Replacements in a minibinder against a Rhodobacterales DUF3299 protein

A histidine, set in a loop just ahead of a valine and a run of prolines, marked the binding site on the target, a DUF3299 domain-containing protein from Rhodobacterales. The binder was a three-helix minibinder of 71 residues. All structures and changes in binding came from computation, not from measurement.

Target sequence: MTSSLASPAFTRRRMLTLGSALALAPRVALAQSPRTIAWRDLIPEGVDYPEVVADGEIDVEADTWKPVWDENALQLNTRLEGELIRMPGFIIPLETRAGGITEFILAPFVGACIHVPPPPPNQLVYIKTDKPLQGTGLWTAIWVTGQLEISASSTELAEIGYRMTSPEIEIYEL

Starting binder: MLIKKIIKIKKEFKKLYKRFKELEKKIGDFDESLVEEYFELLKEFEEIEKKYGISYKKLKKLIKILKKLLK

Predicted structure:
């Protein structure tokens, strides 16, 4: 007495009512997509873009410039910690091996750290990748997709407040 | 007229730096025209550095030293 009529009728009824359930279930899966952010999003809401308050240390022999920033430069957006994000930027190589670039700074603009003072720490991302980048170099525009970490790094060129390890990298097509 | 020359060079770099800061406000737009403007600005920085034989960094260092000597 257990079988036939309940299955077919139940299946047809479920198809008619599944429209609402399907709409809910797929949206949970889509919530895992990378979040596209802008460089401004790395500065917390209500915090102004940092300003240089003094020229700081300029080492002409090492060709480096470490300006003194206001306190806004140390403000990091903790809401982004650990988030899967996607963002664009320019490559500044830090370490190159035979197979290509393995460490670099992602910067918001061309000329950063070289011709003008480096951006503040909350406008730089340190990137280390286990697959060397080929066909790229200084000022190559790219998209990075990966887990954003709040992690202070001190490099020869700049102080950096954010990090990504082994993100997906695509050339920014213009 | 060393001081006059330094003031002129500083003024030229400051004009480029001002344009750079204006472009920086457009970071959220990150598109092909913005990229091209940054590269044109980079070229102008290099041209001024070549013209005067001094980089922006070196000029800022020189000015910092001169300010200390004049105090």
């Amino acid at each position: 007495m257990t079988s036939s009529l309940a299955s077919p009728a139940f299946t047809r009824r479920r198809m008619l009512t599944l429209g609402s359930a399907l709409a809910l279930a797929p949206r949970v899966a889509l919530a895992q997509s990378p979040r596209t952010i802008a460089w401004r999003d790395l500065i917390p809401e209500g915090v102004d873009y940092p300003e240089v308050v003094a020229d700081g240390e300029i080492d002409v022999e090492a060709d480096t410039w470490k300006p003194v920033w206001d306190e806004n430069a140390l403000q990091l957006n903790t809401r982004l910690e650990g988030e899967l994000i996607r963002m664009p930027g320019f490559i500044i190589p830090l370490e190159t091996r035979a197979g290509g670039i393995t460490e670099f700074i992602l910067a918001p603009f061309v000329g950063a750290c070289i011709h003008v003072p480096p951006p503040p720490p909350n406008q730089l991302v340190y990137i280390k990748t286990d697959k060397p980048l080929q066909g790229t170099g200084l000022w190559t525009a790219i998209w990075v997709t990966g887990q954003l970490e709040i992690s202070a790094s001190s490099t020869e060129l700049a102080e950096i407040g954010y990090r990504m390890t082994s993100p997906e990298i695509e050339i920014y097509e213009l | 007229m060393l001081i006059k020359k330094i003031i002129k060079i500083k003024k030229e770099f400051k004009k480029l730096y001002k344009r750079f800061k204006e472009l920086e406000k457009k970071i959220g737009d990150f598109d092909e025209s913005l990229v091209e403007e940054y590269f044109e600005l980079l070229k102008e920085f290099e041209e001024i550095e070549k013209k005067y034989g001094i980089s922006y960094k070196k000029l800022k260092k020189l000015i910092k030293i001169l300010k200390k000597l004049l105090k």

Each mutant was built on, and compared with, the best design so far, called the baseline.

Mutant 1. Phe45Val, in binder helix 2, underperformed in silico. The phenylalanine had rested against target His115 and Val116, and the mutant could not be placed reliably. Valine was probably too short to cover that stretch of loop.

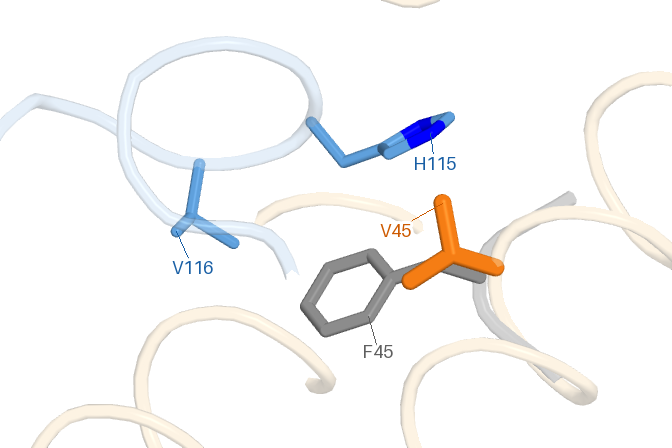
Phe45Val beside target His115 and Val116, with the old side chain gray, the new one orange and target residues blue. Only one of the repeated predictions is pictured each time, with dashes for its possible hydrogen bonds; the discussion ignores those that don't recur across predictions.

Mutant 2. Asp31Met, in the loop between binder helices 1 and 2, brought a large predicted loss. The aspartate had only grazed target Tyr172, so its contacts did not explain why the binding pose became uncertain. It may have helped shape the binder's own loop.

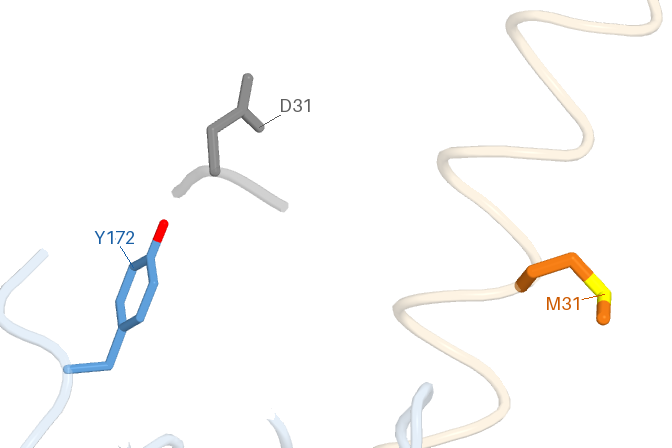
Asp31Met near target Tyr172, with the mutant overlaid on the earlier pose.

Mutant 3. Lys57Leu with Lys64Pro, both in binder helix 3, was computed to be unfavorable. Lys57 had formed a salt bridge with target Asp63 and hydrogen bonds to the backbone of Asp63 and Ile114, while Lys64 had bonded to the target's Gly56 backbone. Neither new side chain could donate such bonds, and proline distorts helices, so either might have cost the mutant its defined pose.

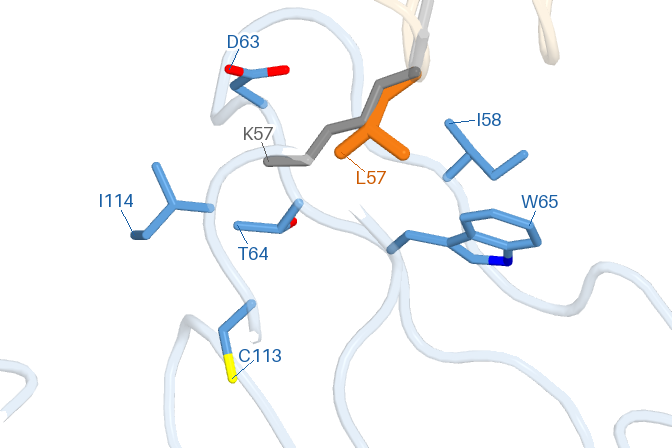
Lys57Leu among target Asp63, Thr64, Trp65 and Ile114.

Mutant 4. The predicted effect of Phe20Leu with Glu49Phe was strongly negative. In binder helix 1, Phe20 had lain against target Phe109 and Val116; in helix 2, Glu49 had hydrogen-bonded to target His115. No dependable complex emerged, perhaps owing to the smaller hydrophobic surface, the missing polar partner, or both.

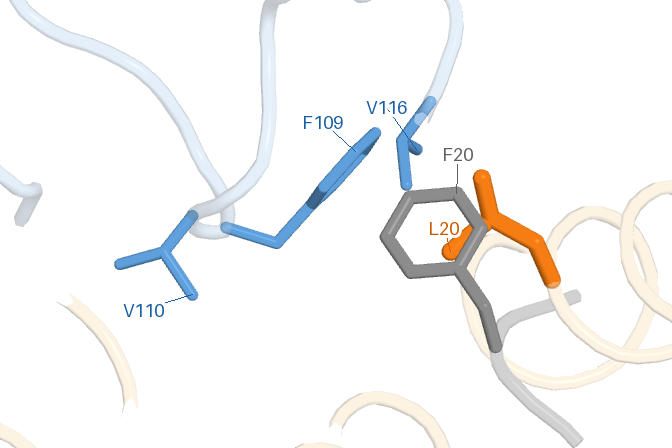
Phe20Leu beside target Phe109, Val110 and Val116.

Mutant 5. Glu49Arg with Tyr56Ile was expected to make a much weaker binder. The pair reversed the charge facing target His115 and removed the helix 3 ring that had leaned on target Trp65, leaving the pose unresolved. Both mutants lacking Glu49 had fared badly, suggesting that it mattered, though neither isolated it.

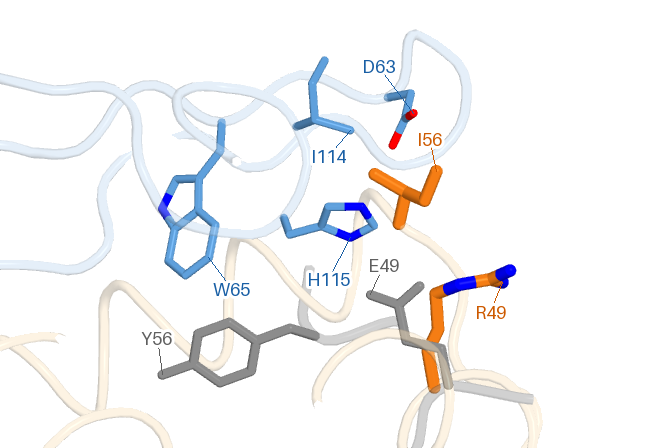
Tyr56Ile and Glu49Arg near target Trp65 and His115, overlaid on the earlier pose.

Mutant 6. Glu24Ala, in binder helix 1, gave a predicted gain and became the baseline. Glutamate had hydrogen-bonded to target Tyr49 and pressed against both it and Phe109, whereas alanine scarcely reached them. Contacts alone did not explain the gain; the bond may not have repaid the cost of shielding a charge from water.

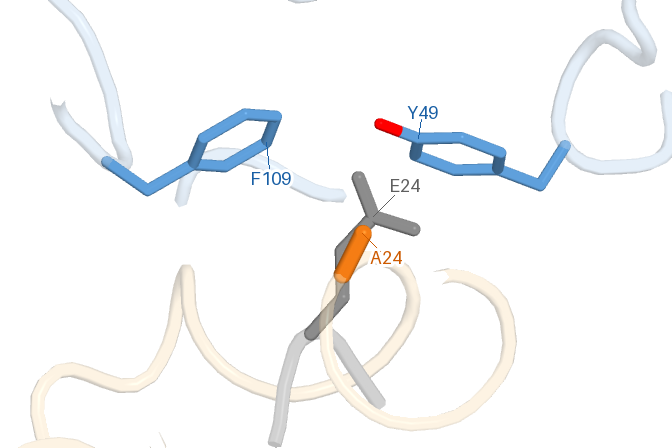
Glu24Ala facing target Tyr49 and Phe109.

Mutant 7. Ile27Leu with Leu42Met outperformed the baseline in silico and replaced it. At the end of binder helix 1, Leu27 kept contact with target Phe109 but gave up Pro108. In helix 2, Met42 settled against target His115, which leucine had only brushed in the baseline, and binder Phe30 picked up target Trp39. Methionine's flexible reach may have helped, but the replacements were not separated.

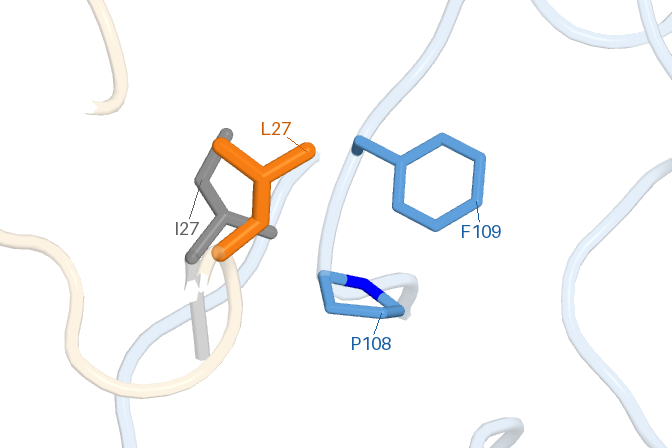
Ile27Leu beside target Pro108 and Phe109.

Mutant 8. Tyr17Gly with Phe39Ile produced a predicted loss. Glycine gave up nearly all the packing of binder helix 1's Tyr17 on target Val116 and Pro117, and residue 39, in helix 2, traded target Trp139 for Phe90. The pose shifted, and binder Phe45 left target His115. The two rings had plausibly helped hold the binder in register.

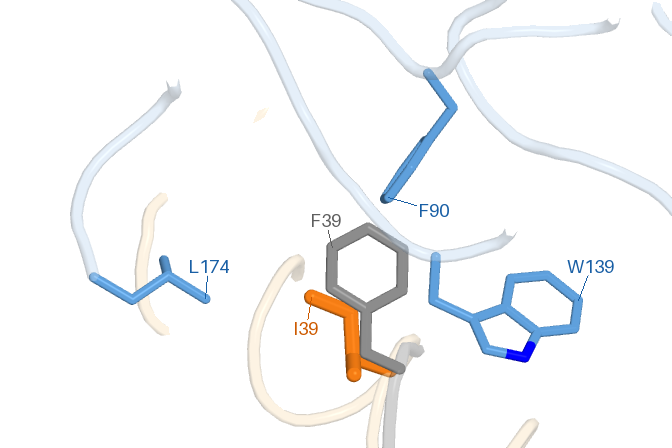
Phe39Ile near target Phe90, Trp139 and Leu174, with the old binder overlaid on the new pose.

Mutant 9. Phe30Asp with Phe39Ile was computed to be highly unfavorable. From the binder's loop, Phe30 had nestled among target Trp39, Pro88, Gly89, Phe90, Pro108 and Tyr172. A carboxylate would suit that largely nonpolar pocket poorly, and no credible pose was found. Removing Phe39 from target Trp139 may also have contributed.

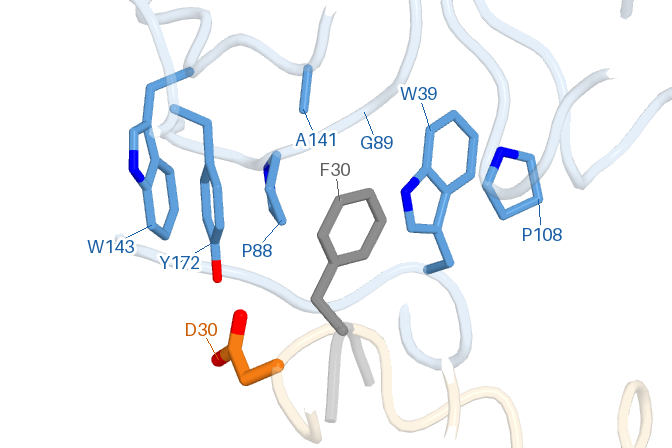
Phe30Asp among target Trp39, Pro88, Pro108 and Tyr172, overlaid on the earlier pose.

Mutant 10. Val35Leu with Lys61Gln left predicted binding about unchanged and was not kept. In binder helix 2, Leu35 reached target Phe90, where valine had merely skimmed Leu174. In helix 3, Gln61 preserved the hydrogen bond to the target's Ile58 backbone but lost contact with Val60. That bond apparently needed no positive charge.

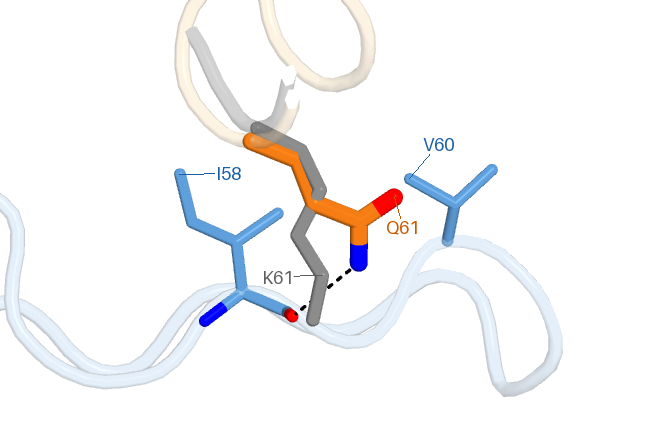
Lys61Gln beside target Ile58 and Val60.

Mutant 11. Tyr56Phe with Lys64Gln had a positive predicted effect and was carried forward. Binder Phe56 still lay on target Trp65, and Gln64 still bonded to the target's Gly56 backbone, so the contacts offered no clear reason. They did show that the modelled interactions survived without the hydroxyl or the charge.

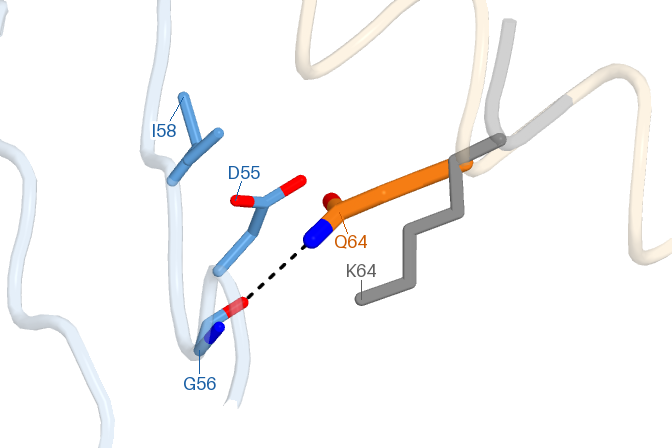
Lys64Gln near target Asp55, Gly56 and Ile58.

Mutant 12. Ala24Glu underperformed the baseline in silico. Restoring glutamate recovered the hydrogen bond to target Tyr49, but neighboring binder Lys25 lost its salt bridge with target Glu51. As in mutant 6, the design without the Tyr49 bond was preferred.

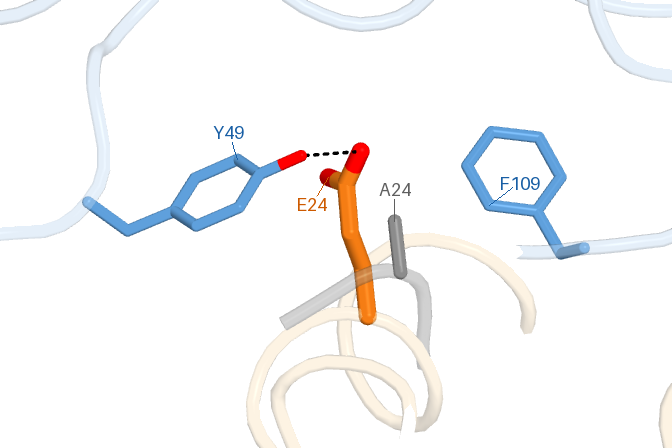
Ala24Glu facing target Tyr49 and Phe109.

Mutant 13. Ala24Glu with Leu66Ile was expected to be a weaker binder. Glutamate again bonded to target Tyr49 and also lay against Phe109, while binder residue 66, in helix 3, had no lasting target contact in either form. Given mutant 12, the glutamate was the likelier cause.

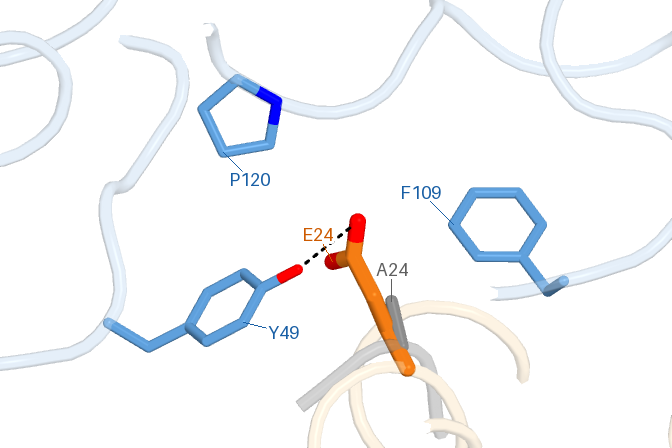
Ala24Glu near target Tyr49, Phe109 and Pro120.

Mutant 14. Phe56Tyr with Lys61His was computed to be roughly neutral, and the baseline stood. Binder Tyr56 stayed on target Trp65. His61 remained against target Ile58 and Val60 but dropped the backbone hydrogen bond. Unless the effects cancelled, neither that bond nor the choice of ring at 56 counted for much.

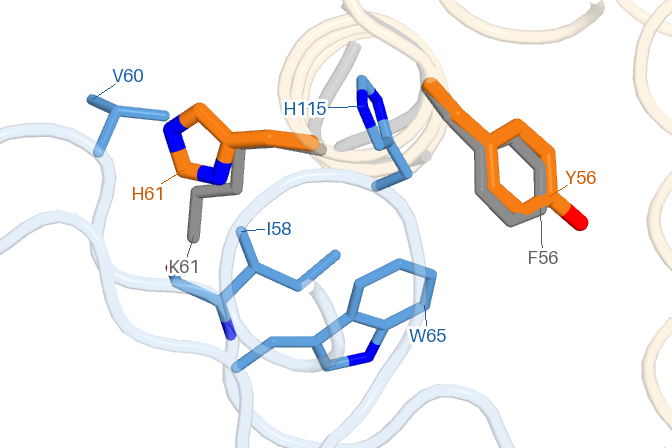
Lys61His and Phe56Tyr beside target Ile58, Val60, Trp65 and His115.

Mutant 15. For Ala24Leu with Tyr38Val, the predicted effect was negative. Binder Leu24 added packing on target Tyr49 and Phe109. In helix 2, however, Val38 kept only target Phe109, losing the tyrosine's contact with Val110 and its hydrogen bond to that residue's backbone. This seemed a likely cost, though bulk at 24 could not be excluded.

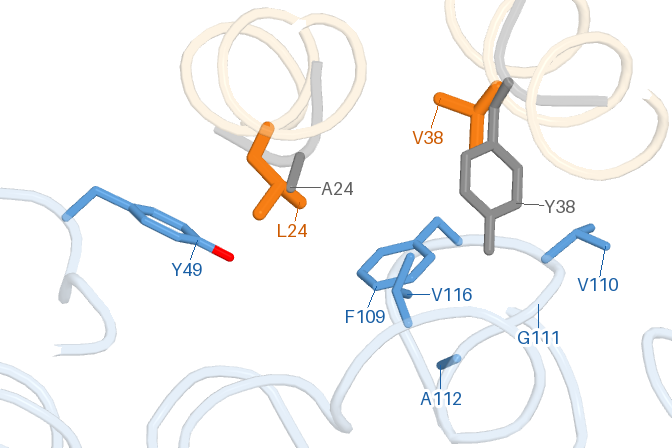
Tyr38Val and Ala24Leu around target Tyr49, Phe109 and Val110.

Mutant 16. Val35Ile with Glu46Asp, both in binder helix 2, was computed to be favorable and became the baseline. Ile35 packed against target Phe90, and Asp46 hydrogen-bonded to target His115, where the old residues had made only glancing contact. Binder Phe39 also gained Phe90, while Met42 left His115. The shorter acid may have met the imidazole better, but neither replacement was tested alone.

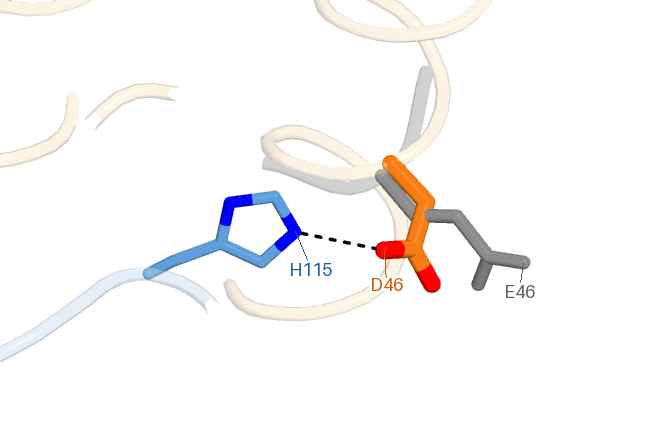
Glu46Asp beside target His115.

Mutant 17. Ala24Glu with Lys43Arg made no appreciable predicted difference and was set aside. Binder Ala24 now touched target Phe109; glutamate kept that contact and added its bond to target Tyr49. Residue 43, in binder helix 2, had no persistent target contact either way. Glutamate's earlier penalty was not evident here.

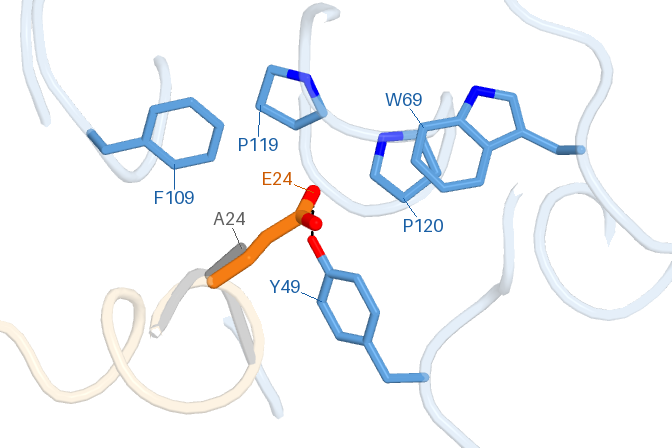
Ala24Glu near target Tyr49, Trp69 and Phe109.

Mutant 18. Ala24Glu with Leu66Ile performed on a par with the baseline in silico and was not adopted. Glutamate bonded to target Tyr49, and binder Ile66 stayed clear of the target. The same pair had lost ground in mutant 13, so its cost seemed to depend on the rest of the interface, for reasons the contacts left open.

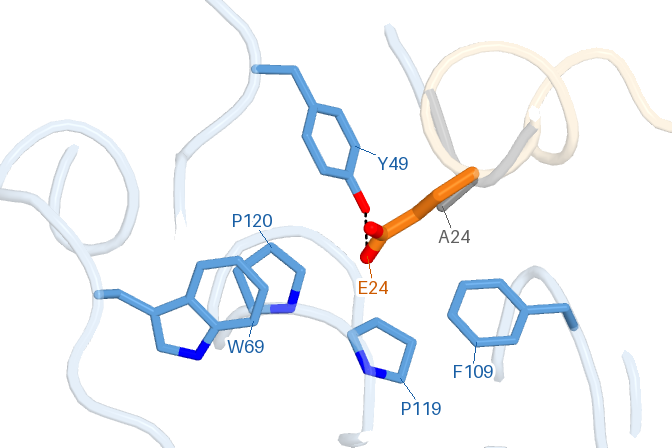
Ala24Glu amid target Tyr49, Phe109, Pro119 and Pro120.

The best design was mutant 16, carrying Glu24Ala, Ile27Leu, Val35Ile, Leu42Met, Glu46Asp, Tyr56Phe and Lys64Gln. It was expected to be a far stronger binder than the starting design, and its interface was modelled with confidence.

Final binder: MLIKKIIKIKKEFKKLYKRFKELAKKLGDFDESLIEEYFELMKEFDEIEKKYGISFKKLKKLIQILKKLLK

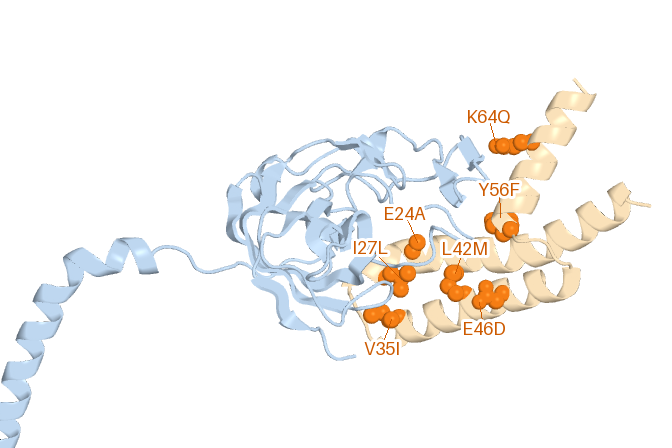
The final complex, with the target pale blue, the binder pale orange and side chains that differ from the start as orange spheres.

For this target, the predictions favored aromatic binder side chains along the loop from target Phe109 to Pro117: Tyr17, Phe20, Tyr38 and Phe45. They also favored binder Phe30 in the pocket by target Pro88, Phe90 and Tyr172, Phe39 against target Trp139, and a medium-sized aliphatic residue at 35 against target Phe90. Of these rings, only Phe45 was tested alone.

Polar partners were preferred in specific places: binder Asp46 and Glu49 beside target His115, Lys57 at target Asp63, and a hydrogen-bond donor at 64 for the target's Gly56 backbone. Either phenylalanine or tyrosine at binder 56 suited target Trp65, and position 61 appeared tolerant. At binder 24, alanine matched or outperformed glutamate despite forgoing a hydrogen bond.

The predictions argued against shrinking the interface aromatics, putting a charge in the Phe30 pocket, removing the acid at 49 or placing proline in helix 3. They also favored keeping binder Asp31, although it made almost no contact with the target.